# Editing a nanobody against a glycosyltransferase-like domain

How do you grip a surface that is part oily and part charged? Our target, the glycosyltransferase subfamily 4-like N-terminal domain-containing protein from Alkalilimnicola ehrlichii, offers nonpolar side chains on its strands and a helix, with acidic and basic groups close by. A binder has to cover the first kind without stranding the second away from water.

Here is the target: MSKRVLHLRGSSAFLGAEHVVLELARQSHRYGFEAVIGIPLESDQPEPELVRFAEQEDIRVQRLPCKGRFDAGLARRLQRCVRQNAIDLIHSHGYKEDFYALLARSGVPLVATNHLWKRSTWALRSYAKIDGYVLRHFDHTVAVSQPIYQEMLAAGIAPEKLSKIPNGIDPNRFEPARGNQTR

And here is the starting nanobody: QVQLVESGGGSVQAGGSLRLSCAASGSTFRIRIVGWFRQAPGKEREGVAALLVLIRSTYYADSVKGRFTVSLDNAKNTVYLQMNSLKPEDTALYYCAANQNFFAPPLDQGQYDYWGQGTQVTVSA

Computed backbone of the complex, before any changes:
């Protein structure tokens, strides 16, 4: 029986991180997973493009209502989602997703991929620092590049819980699974 | 650095069982996938079974599915391959391998960074 992974990503854009999430979900059976994509949504906003692309490929999507900048209820809804969908692993893809995954106390392992810590504003620098602390509590973390790997080490994330997986996903060159998953 | 040592190989008649062990030492907390591979005389090395450590997800080649079981003993840092209903075709040098890459095809030997020396399994008719 395949294990189920919840890929947690809330974004209205379809950029590098969303491409990674979709590709991980596409290829999940090769890694022994069944993928579910979890999307935090504010009630009056349009659905992200990630939802459309995932559903076109029959990948299951779980919409998670989120009210405002901080919603403690989202953590409870995430915990319920994990239980109801028999999720075996949460894989978060963003600092808000990391925070809610930890807050949910779902009882499953937590893995995070850090696609980029933005530092262009005071707020973004603060979020990056908080995320560095949050990620220390994760079971595993992934950096998508050498610079990000070094930032995560500097933030105090233990090397034994940190992998570098360079972005080997070429959006222009998806091949059968044997050829391009490991970079 | 991770070091891997296989044990448990030997000779057995067809229909018998053997249990291989892969003891890991060194920086074992970096291991995310442990795989078992085998190489029969005159053939290329092939993936047999693998274990994704964090969630204990297991993978098997079609040729061994239902007969072989991989498991983990965290306290001993040891991964086991229980081989039941052995056939002469299972005769091979069996290798334990490991890597840190959480999202790699588990039976693809090119994805593995650390390798043991191998243990011989011989199944007589």
């Amino acid at each position: 029986m395949s294990k189920r992974v919840l890929h947690l990503r809330g974004s209205s854009a379809f950029l590098g991180a969303e491409h990674v999430v979709l590709e991980l979900a596409r290829q999940s059976h090769r890694y022994g997973f069944e993928a579910v994509i979890g999307i935090p949504l504010e009630s009056d906003q349009p659905e992200p493009e990630l939802v459309r692309f995932a559903e076109q490929e029959d990948i299951r999507v779980q919409r998670l209502p989120c009210k405002g900048r901080f919603d403690a209820g989202l953590a409870r809804r995430l915990q319920r989602c994990v239980r109801q969908n028999a999720i075996d692993l949460i894989h978060s893809h963003g600092y808000k997703e990391d925070f809610y995954a930890l807050l949910a106390r779902s009882g499953v392992p937590l893995v995070a991929t850090n696609h980029l810590w933005k530092r262009s504003t005071w707020a973004l620098r603060s979020y990056a620092k908080i995320d560095g602390y949050v990620l220390r509590h994760f079971d595993h973390t992934v950096a998508v590049s050498q610079p990000i790997y070094q930032e995560m080490l500097a933030a105090g994330i233990a090397p034994e819980k940190l992998s570098k997986i360079p972005n080997g996903i070429d959006p222009n060159r998806f091949e059968p699974a044997r050829g391009n998953q490991t970079r | 650095q991770v070091q891997l040592v296989e044990s448990g190989g030997g000779s057995v008649q067809a229909g018998g069982s053997l249990r291989l062990s892969c003891a890991a030492s060194g920086s074992t907390f970096r291991i995310r996938i442990v795989g078992w591979f085998r190489q029969a005389p005159g053939k290329e090395r092939e993936g047999v079974a693998a274990l994704l450590v964090l969630i204990r997800s297991t993978y098997y080649a079609d040729s061994v599915k239902g007969r072989f079981t991989v498991s983990l003993d965290n306290a001993k840092n040891t991964v086991y391959l229980q081989m039941n209903s052995l056939k002469p075709e299972d005769t091979a040098l069996y290798y334990c391998a490991a890597n840190q890459n959480f999202f790699a095809p588990p039976l693809d030997q090119g994805q593995y960074d650390y390798w043991g020396q191998g243990t011989q399994v011989t199944v007589s008719a």

Residues are numbered sequentially along each chain, without an antibody numbering scheme, and every edit is in the binder. All the structures and binding effects we discuss are computed rather than measured.

## P106L

With the starting design as our baseline, P106L greatly raises predicted affinity. The binder's Pro106, in CDR3, rests against the target's helical Tyr31. Leucine keeps that contact and adds a backbone-to-backbone hydrogen bond with the target's Arg30, plausibly because it has the amide hydrogen and flexibility that proline lacks. The pose shifts too: the binder's Ser57 and Gln100 gain hydrogen bonds to the target's backbone, while its Leu52 and Ile55 leave the target's Phe33. This becomes the running best.

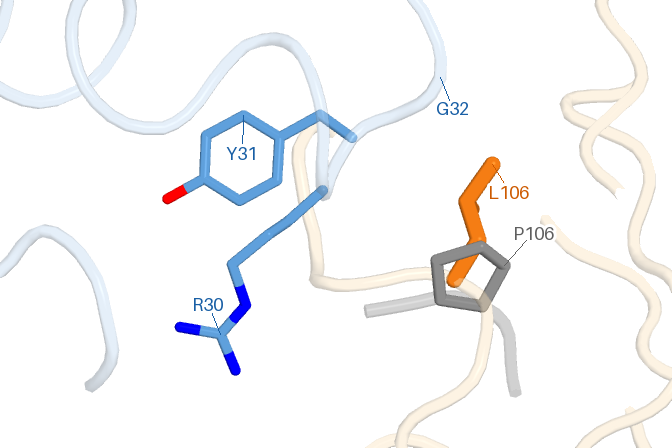
P106L beside target Arg30, Tyr31 and Gly32, with the old side chain gray, the new one orange and the target's residues blue. The close-ups each come from a single predicted structure, whose polar contacts are dashed; the text goes by what most predictions agree on, which may be fewer bonds.

## R32H and F103L

If we make R32H and F103L, the binder is expected to bind about equally well. In CDR1, histidine still touches the target's His140 but loses arginine's hydrogen bond to it. In CDR3, phenylalanine reaches the target's Val5, His7, Leu24, Phe33 and His91, whereas leucine retains only Leu24. The contacts don't explain why these losses cost so little. We keep the running best.

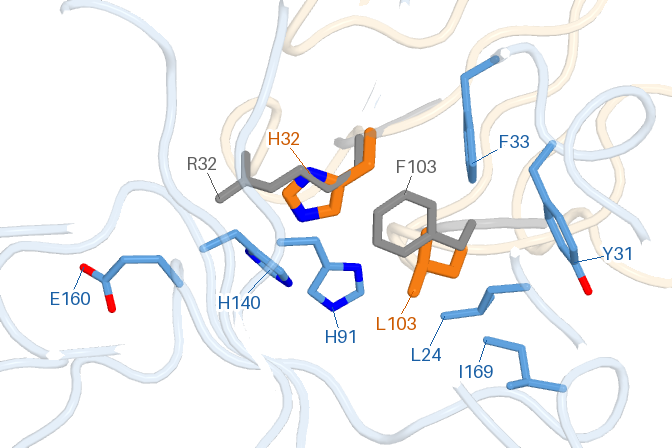
R32H and F103L, with target residues including Leu24, Phe33, His91 and His140.

## Q100S and P105L

Together, Q100S and P105L seem to hurt predicted binding. The shorter serine loses the hydrogen bond from the binder's Gln100 to the backbone of target Leu162. Leu105 lies against the target's Arg30 and Tyr31, as proline does, but the binder's Phe103 slips off target Val5 and His7. This pair alone cannot tell us which CDR3 edit is responsible, and we take neither.

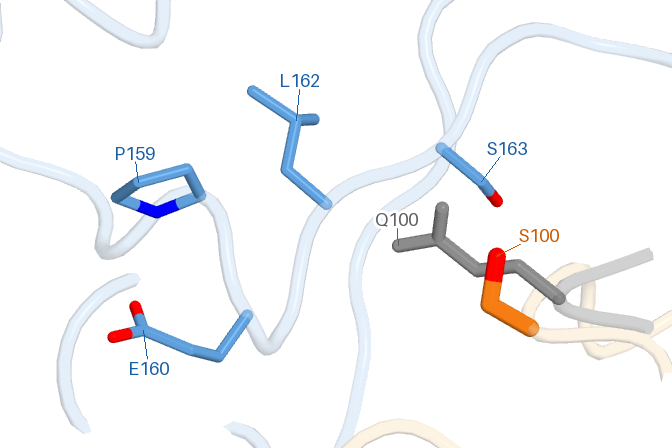
Q100S near target Pro159, Glu160, Leu162 and Ser163.

## S57Y

The S57Y variant is predicted to be far less able to bind. The binder's Ser57, in CDR2, touches the target's Lys3 and hydrogen-bonds to the backbone of its Gly32. Tyrosine touches both but loses the bond, and the binder's Ile55 and Phe103 give up some packing. Probably a small hydroxyl side chain fits here, while a ring pushes the surfaces out of register. Serine stays.

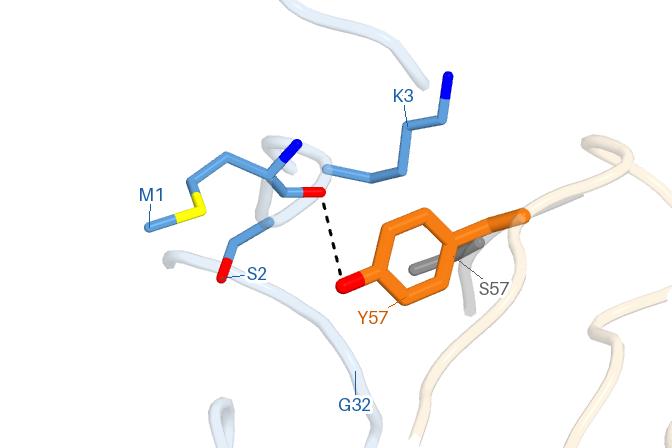
S57Y with target Met1, Ser2, Lys3 and Gly32.

## F29S and R30S

With F29S and R30S present, the binder's modelled hold tightens. Both original CDR1 side chains lean on the target's Glu160. Afterwards, Ser30 still does and Ser29 only grazes it. No new contact explains the gain; perhaps this acidic loop is easier to approach with less bulk. We cannot divide the credit, and both edits join the running best.

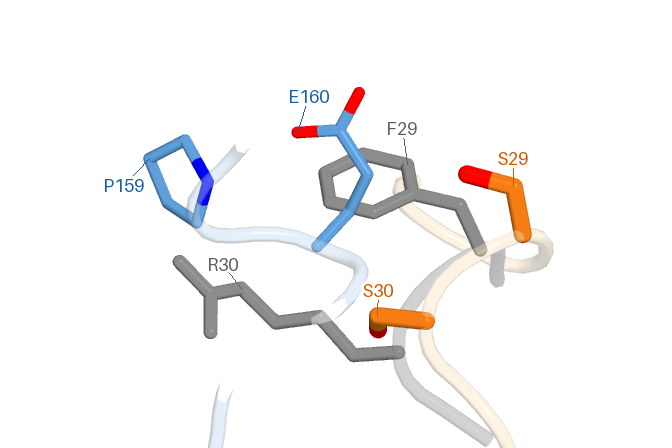
F29S and R30S beside target Pro159 and Glu160.

## N101L and L106N

In the prediction, the variant with N101L and L106N engages the target far less strongly than the running best. The binder's Asn101 only skims target Ser163, Lys164 and Pro166, while its Leu106 sits on target Tyr31. After these CDR3 edits, no reliable pose emerges. Polar asparagine may be a poor partner for that ring, but either edit could be responsible. Both are dropped.

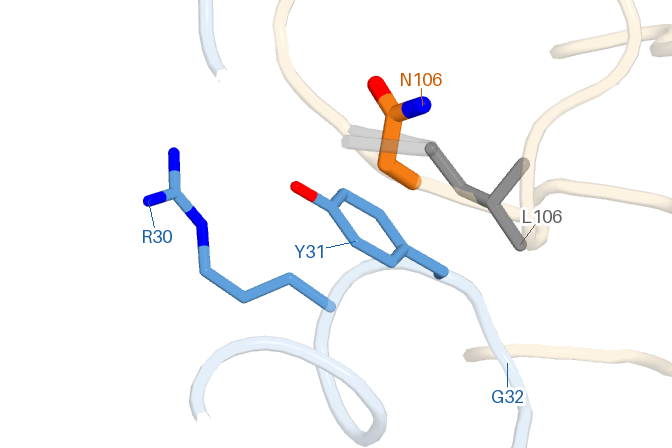
L106N laid onto the earlier design's pose, near target Arg30, Tyr31 and Gly32.

## R32F and L52F

Against the running best, R32F with L52F sharply lowers predicted affinity. The binder's Arg32 hydrogen-bonds to target His140 and the backbone of Asp139 and Glu160, and its Leu52, in CDR2, meets target Phe33. The variant has no dependable pose. Phenylalanine cannot supply arginine's hydrogen bonds, and a ring at 52 may crowd its neighbours, but we cannot separate these possibilities. We keep neither edit.

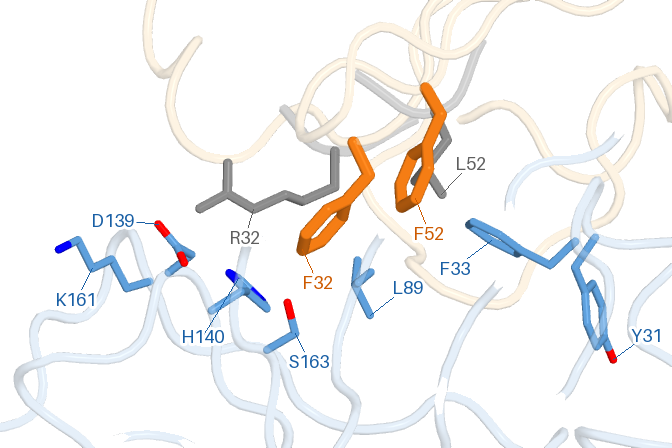
R32F and L52F, with target residues including Phe33, Asp139 and His140.

## L106M

Make L106M, and the binder should, by the calculation, bind about as well as before. Methionine preserves both the backbone bond to target Arg30 and the packing on Tyr31, suggesting that another flexible, nonpolar side chain can do leucine's job. Elsewhere, the binder's Tyr59 gains contact with target His29 and its Gln100 loses some hydrogen bonding. Leucine remains.

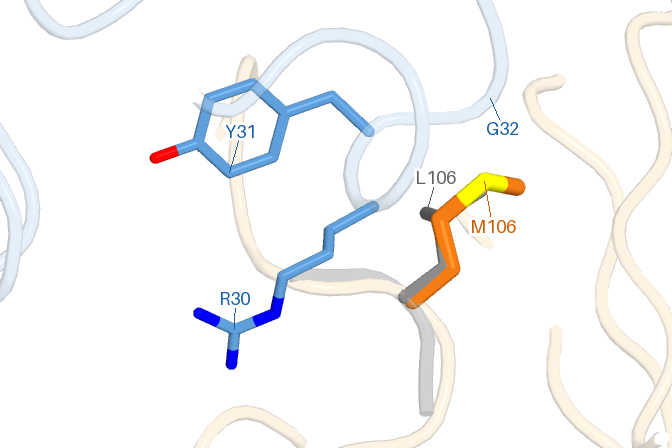
L106M beside target Arg30, Tyr31 and Gly32.

## Q100S

On its own, Q100S seems not to matter for predicted binding. The binder's glutamine hydrogen-bonds to the backbone of target Pro159, Glu160 and Leu162; serine merely brushes His140 and Ser163. Those bonds may only repay the cost of taking polar groups out of water. This casts suspicion on P105L in the earlier pair, though the background has since changed. The running best stands.

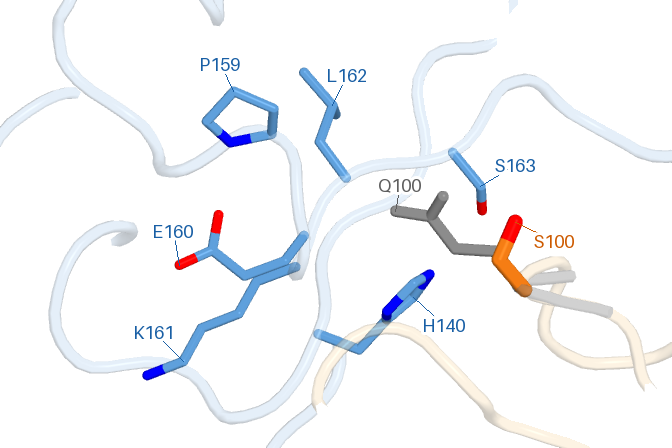
Q100S with target His140 and the stretch from Pro159 to Ser163.

## S30Y

S30Y is computed to leave the binder about as able to bind. Serine touches the target's Glu160, and tyrosine extends that contact to Pro159, while the binder's Arg32 loses its bond to the backbone of target Asp139. So there is room for a ring here, and bulk at 30 alone is unlikely to explain the earlier CDR1 gain. We keep serine.

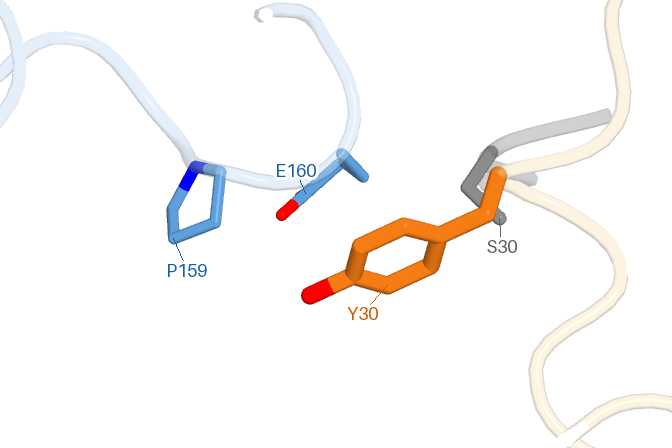
S30Y beside target Pro159 and Glu160.

## S30R and P105L

Given S30R and P105L, the predicted hold loosens greatly. The binder's Arg30 touches target Glu160 as serine does, and its Leu105 keeps proline's contacts with the target's Arg30 and Tyr31. Other contacts rearrange, with the binder's Ile55 leaving target Pro109. Both variants containing P105L fare worse, so proline's rigidity may help shape CDR3, though restoring arginine could also contribute. Neither edit goes forward.

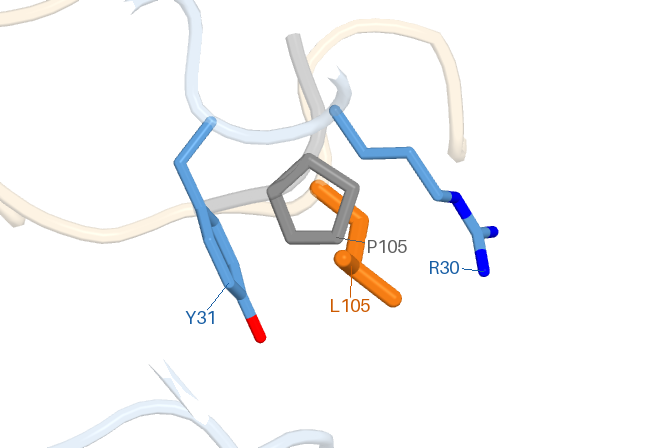
P105L against target Arg30 and Tyr31.

## A104V

The A104V variant engages the target more strongly than the running best in the model. The binder's Ala104, in CDR3, hardly reaches target Arg30, Tyr31 or Pro166. Valine settles against Pro166, and the binder's Tyr59 picks up target His29. The extra methyl groups likely fill a gap beside proline's nonpolar ring. We carry valine forward.

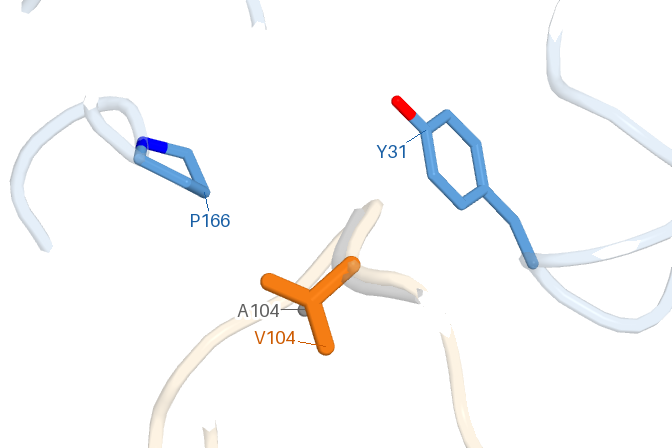
A104V with target Tyr31 and Pro166.

## Y59L and Q111S

Relative to that new running best, Y59L with Q111S raises predicted affinity. In CDR2, Tyr59 lies against the target's His29 and Arg30, and leucine keeps only Arg30. In CDR3, Gln111 grazes target Pro166, and serine makes no lasting contact. The interface loses contacts yet the design improves, so contacts don't explain this result. We adopt both edits without crediting either alone.

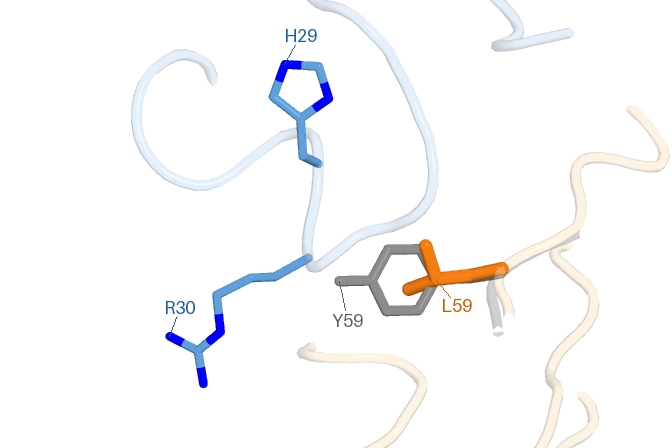
Y59L beside target His29 and Arg30.

## L106E

If L106E is made, we expect far worse binding. The binder's leucine packs on target Tyr31 and bonds through its backbone to target Arg30; with glutamate, no trustworthy pose is found. Glutamate also has a backbone amide hydrogen, so that alone is apparently insufficient. Taken with methionine and asparagine, this suggests the side chain should be nonpolar, even with an arginine nearby. Leucine stays.

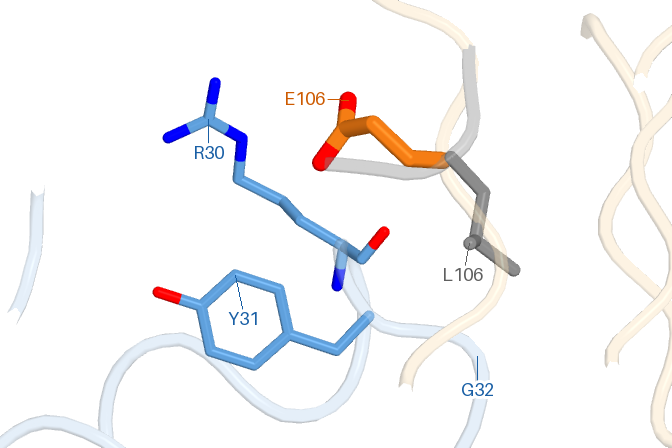
L106E laid onto the earlier design's pose, near target Arg30, Tyr31 and Gly32.

## L52Y and L106M

The pairing of L52Y and L106M appears to hurt modelled binding. Tyr52 presses on target Phe33, which leucine now only skims, and Met106 keeps leucine's contacts and adds target Gly32. But the binder's Leu54, Ile55 and Val104 lose target Asp139, Asp88 and Pro166, respectively. Since L106M alone is neutral in an earlier background, the ring at 52 is the likelier cause. We leave both behind.

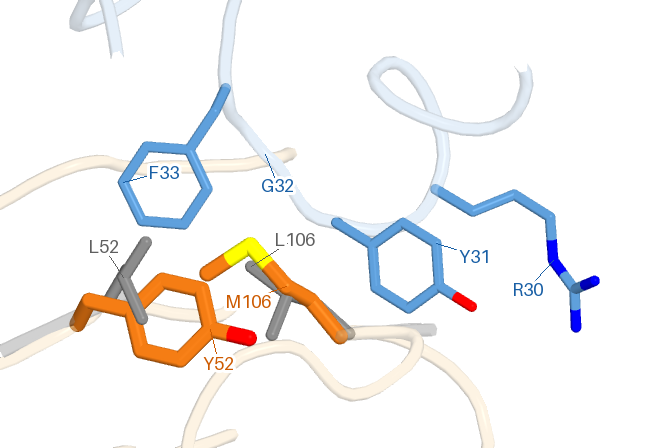
L52Y and L106M with target Arg30, Tyr31, Gly32 and Phe33.

## Q100S

On this later background, Q100S is predicted to leave the binder about as able to bind. Again the bonds to the backbone of target Pro159, Glu160 and Leu162 give way to glancing contact with His140 and Ser163. The repeat supports the idea that these hydrogen bonds bring little net benefit. The running best keeps glutamine.

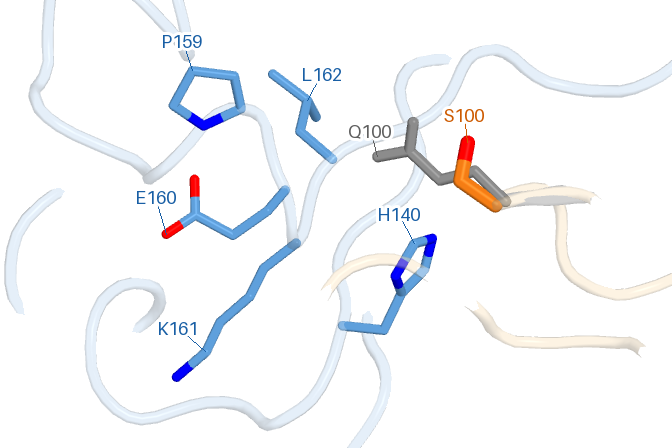
Q100S with target His140 and the stretch from Pro159 to Leu162.

## I55R

With I55R in place, the computed hold loosens sharply. The binder's Ile55, in CDR2, nestles among target Lys3, Asp88, Leu89 and Pro109, and the arginine variant yields no convincing pose. You might expect a salt bridge to Asp88, but the site probably prefers a compact hydrocarbon to a long, charged side chain beside Lys3. We retain isoleucine.

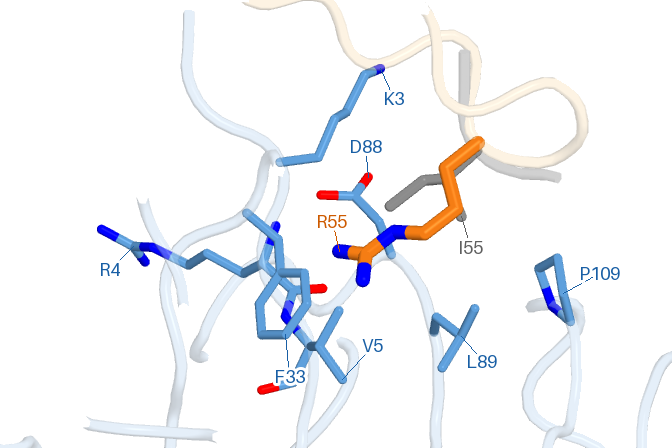
I55R laid onto the earlier design's pose, among target residues including Lys3, Asp88, Leu89 and Pro109.

## S29F and L54N

The variant with S29F and L54N is modelled to engage the target far less strongly than the running best. Phe29, like serine, scarcely touches target Glu160. In CDR2, Asn54 gives up leucine's packing on target Asp139 and only grazes Pro109. The binder's Arg32 and Gln100 also lose their bonds to the backbone of target Glu160. Lost packing, restored bulk or both could be responsible, and we keep neither edit.

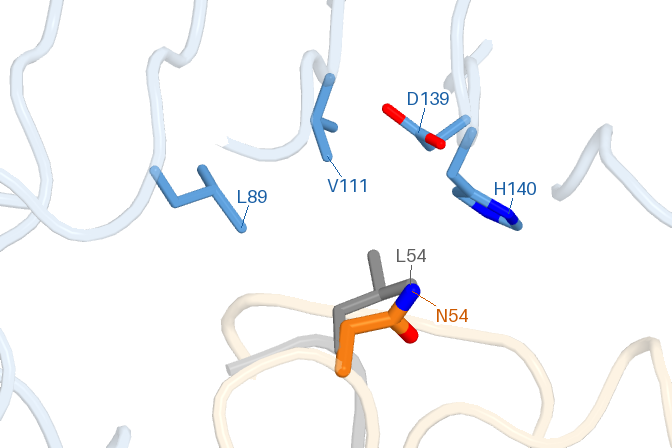
L54N near target Leu89, Val111, Asp139 and His140.

## What this target wants

The best design overall carries F29S, R30S, Y59L, A104V, P106L and Q111S. It has a confidently modelled interface and is predicted to bind far better than the starting nanobody.

Here is its sequence: QVQLVESGGGSVQAGGSLRLSCAASGSTSSIRIVGWFRQAPGKEREGVAALLVLIRSTLYADSVKGRFTVSLDNAKNTVYLQMNSLKPEDTALYYCAANQNFFVPLLDQGSYDYWGQGTQVTVSA

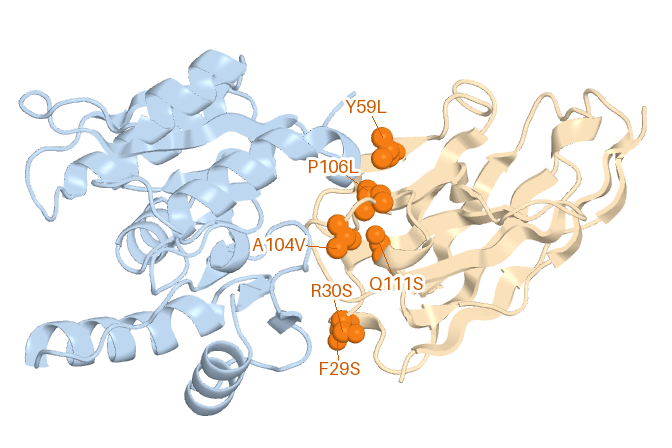
The whole final complex, with the target pale blue, the binder pale orange and the side chains that differ from the start as orange spheres.

The predictions favor a largely nonpolar CDR3. They call for leucine or methionine at binder position 106, covering target Tyr31 while the backbone bonds to target Arg30, for valine at 104 against target Pro166, and probably for proline at 105. The binder's Phe102 and Phe103 cover the strand surface around target Val111, although leucine at 103 is tolerated in a paired edit. Gln100 can give way to serine despite its hydrogen bonds.

In CDR2, the predictions favor isoleucine at 55 against target Leu89 and Pro109, and a small serine at 57 to reach the backbone of target Gly32. Paired edits lend more tentative support to leucines at 52, 54 and 59, and to serine at 111 in CDR3. In CDR1, they favor serines at 29 and 30, with tyrosine acceptable at 30, and a polar side chain at 32, arginine or perhaps histidine, against target His140.

The clearest things to avoid, on these predictions, are arginine at binder position 55, tyrosine at 57 and glutamate at 106. Rings at 52, phenylalanine at 29 or 32, arginine at 30, leucine at 101 or 105, and asparagine at 54 or 106 are also suspect, though none is tested alone.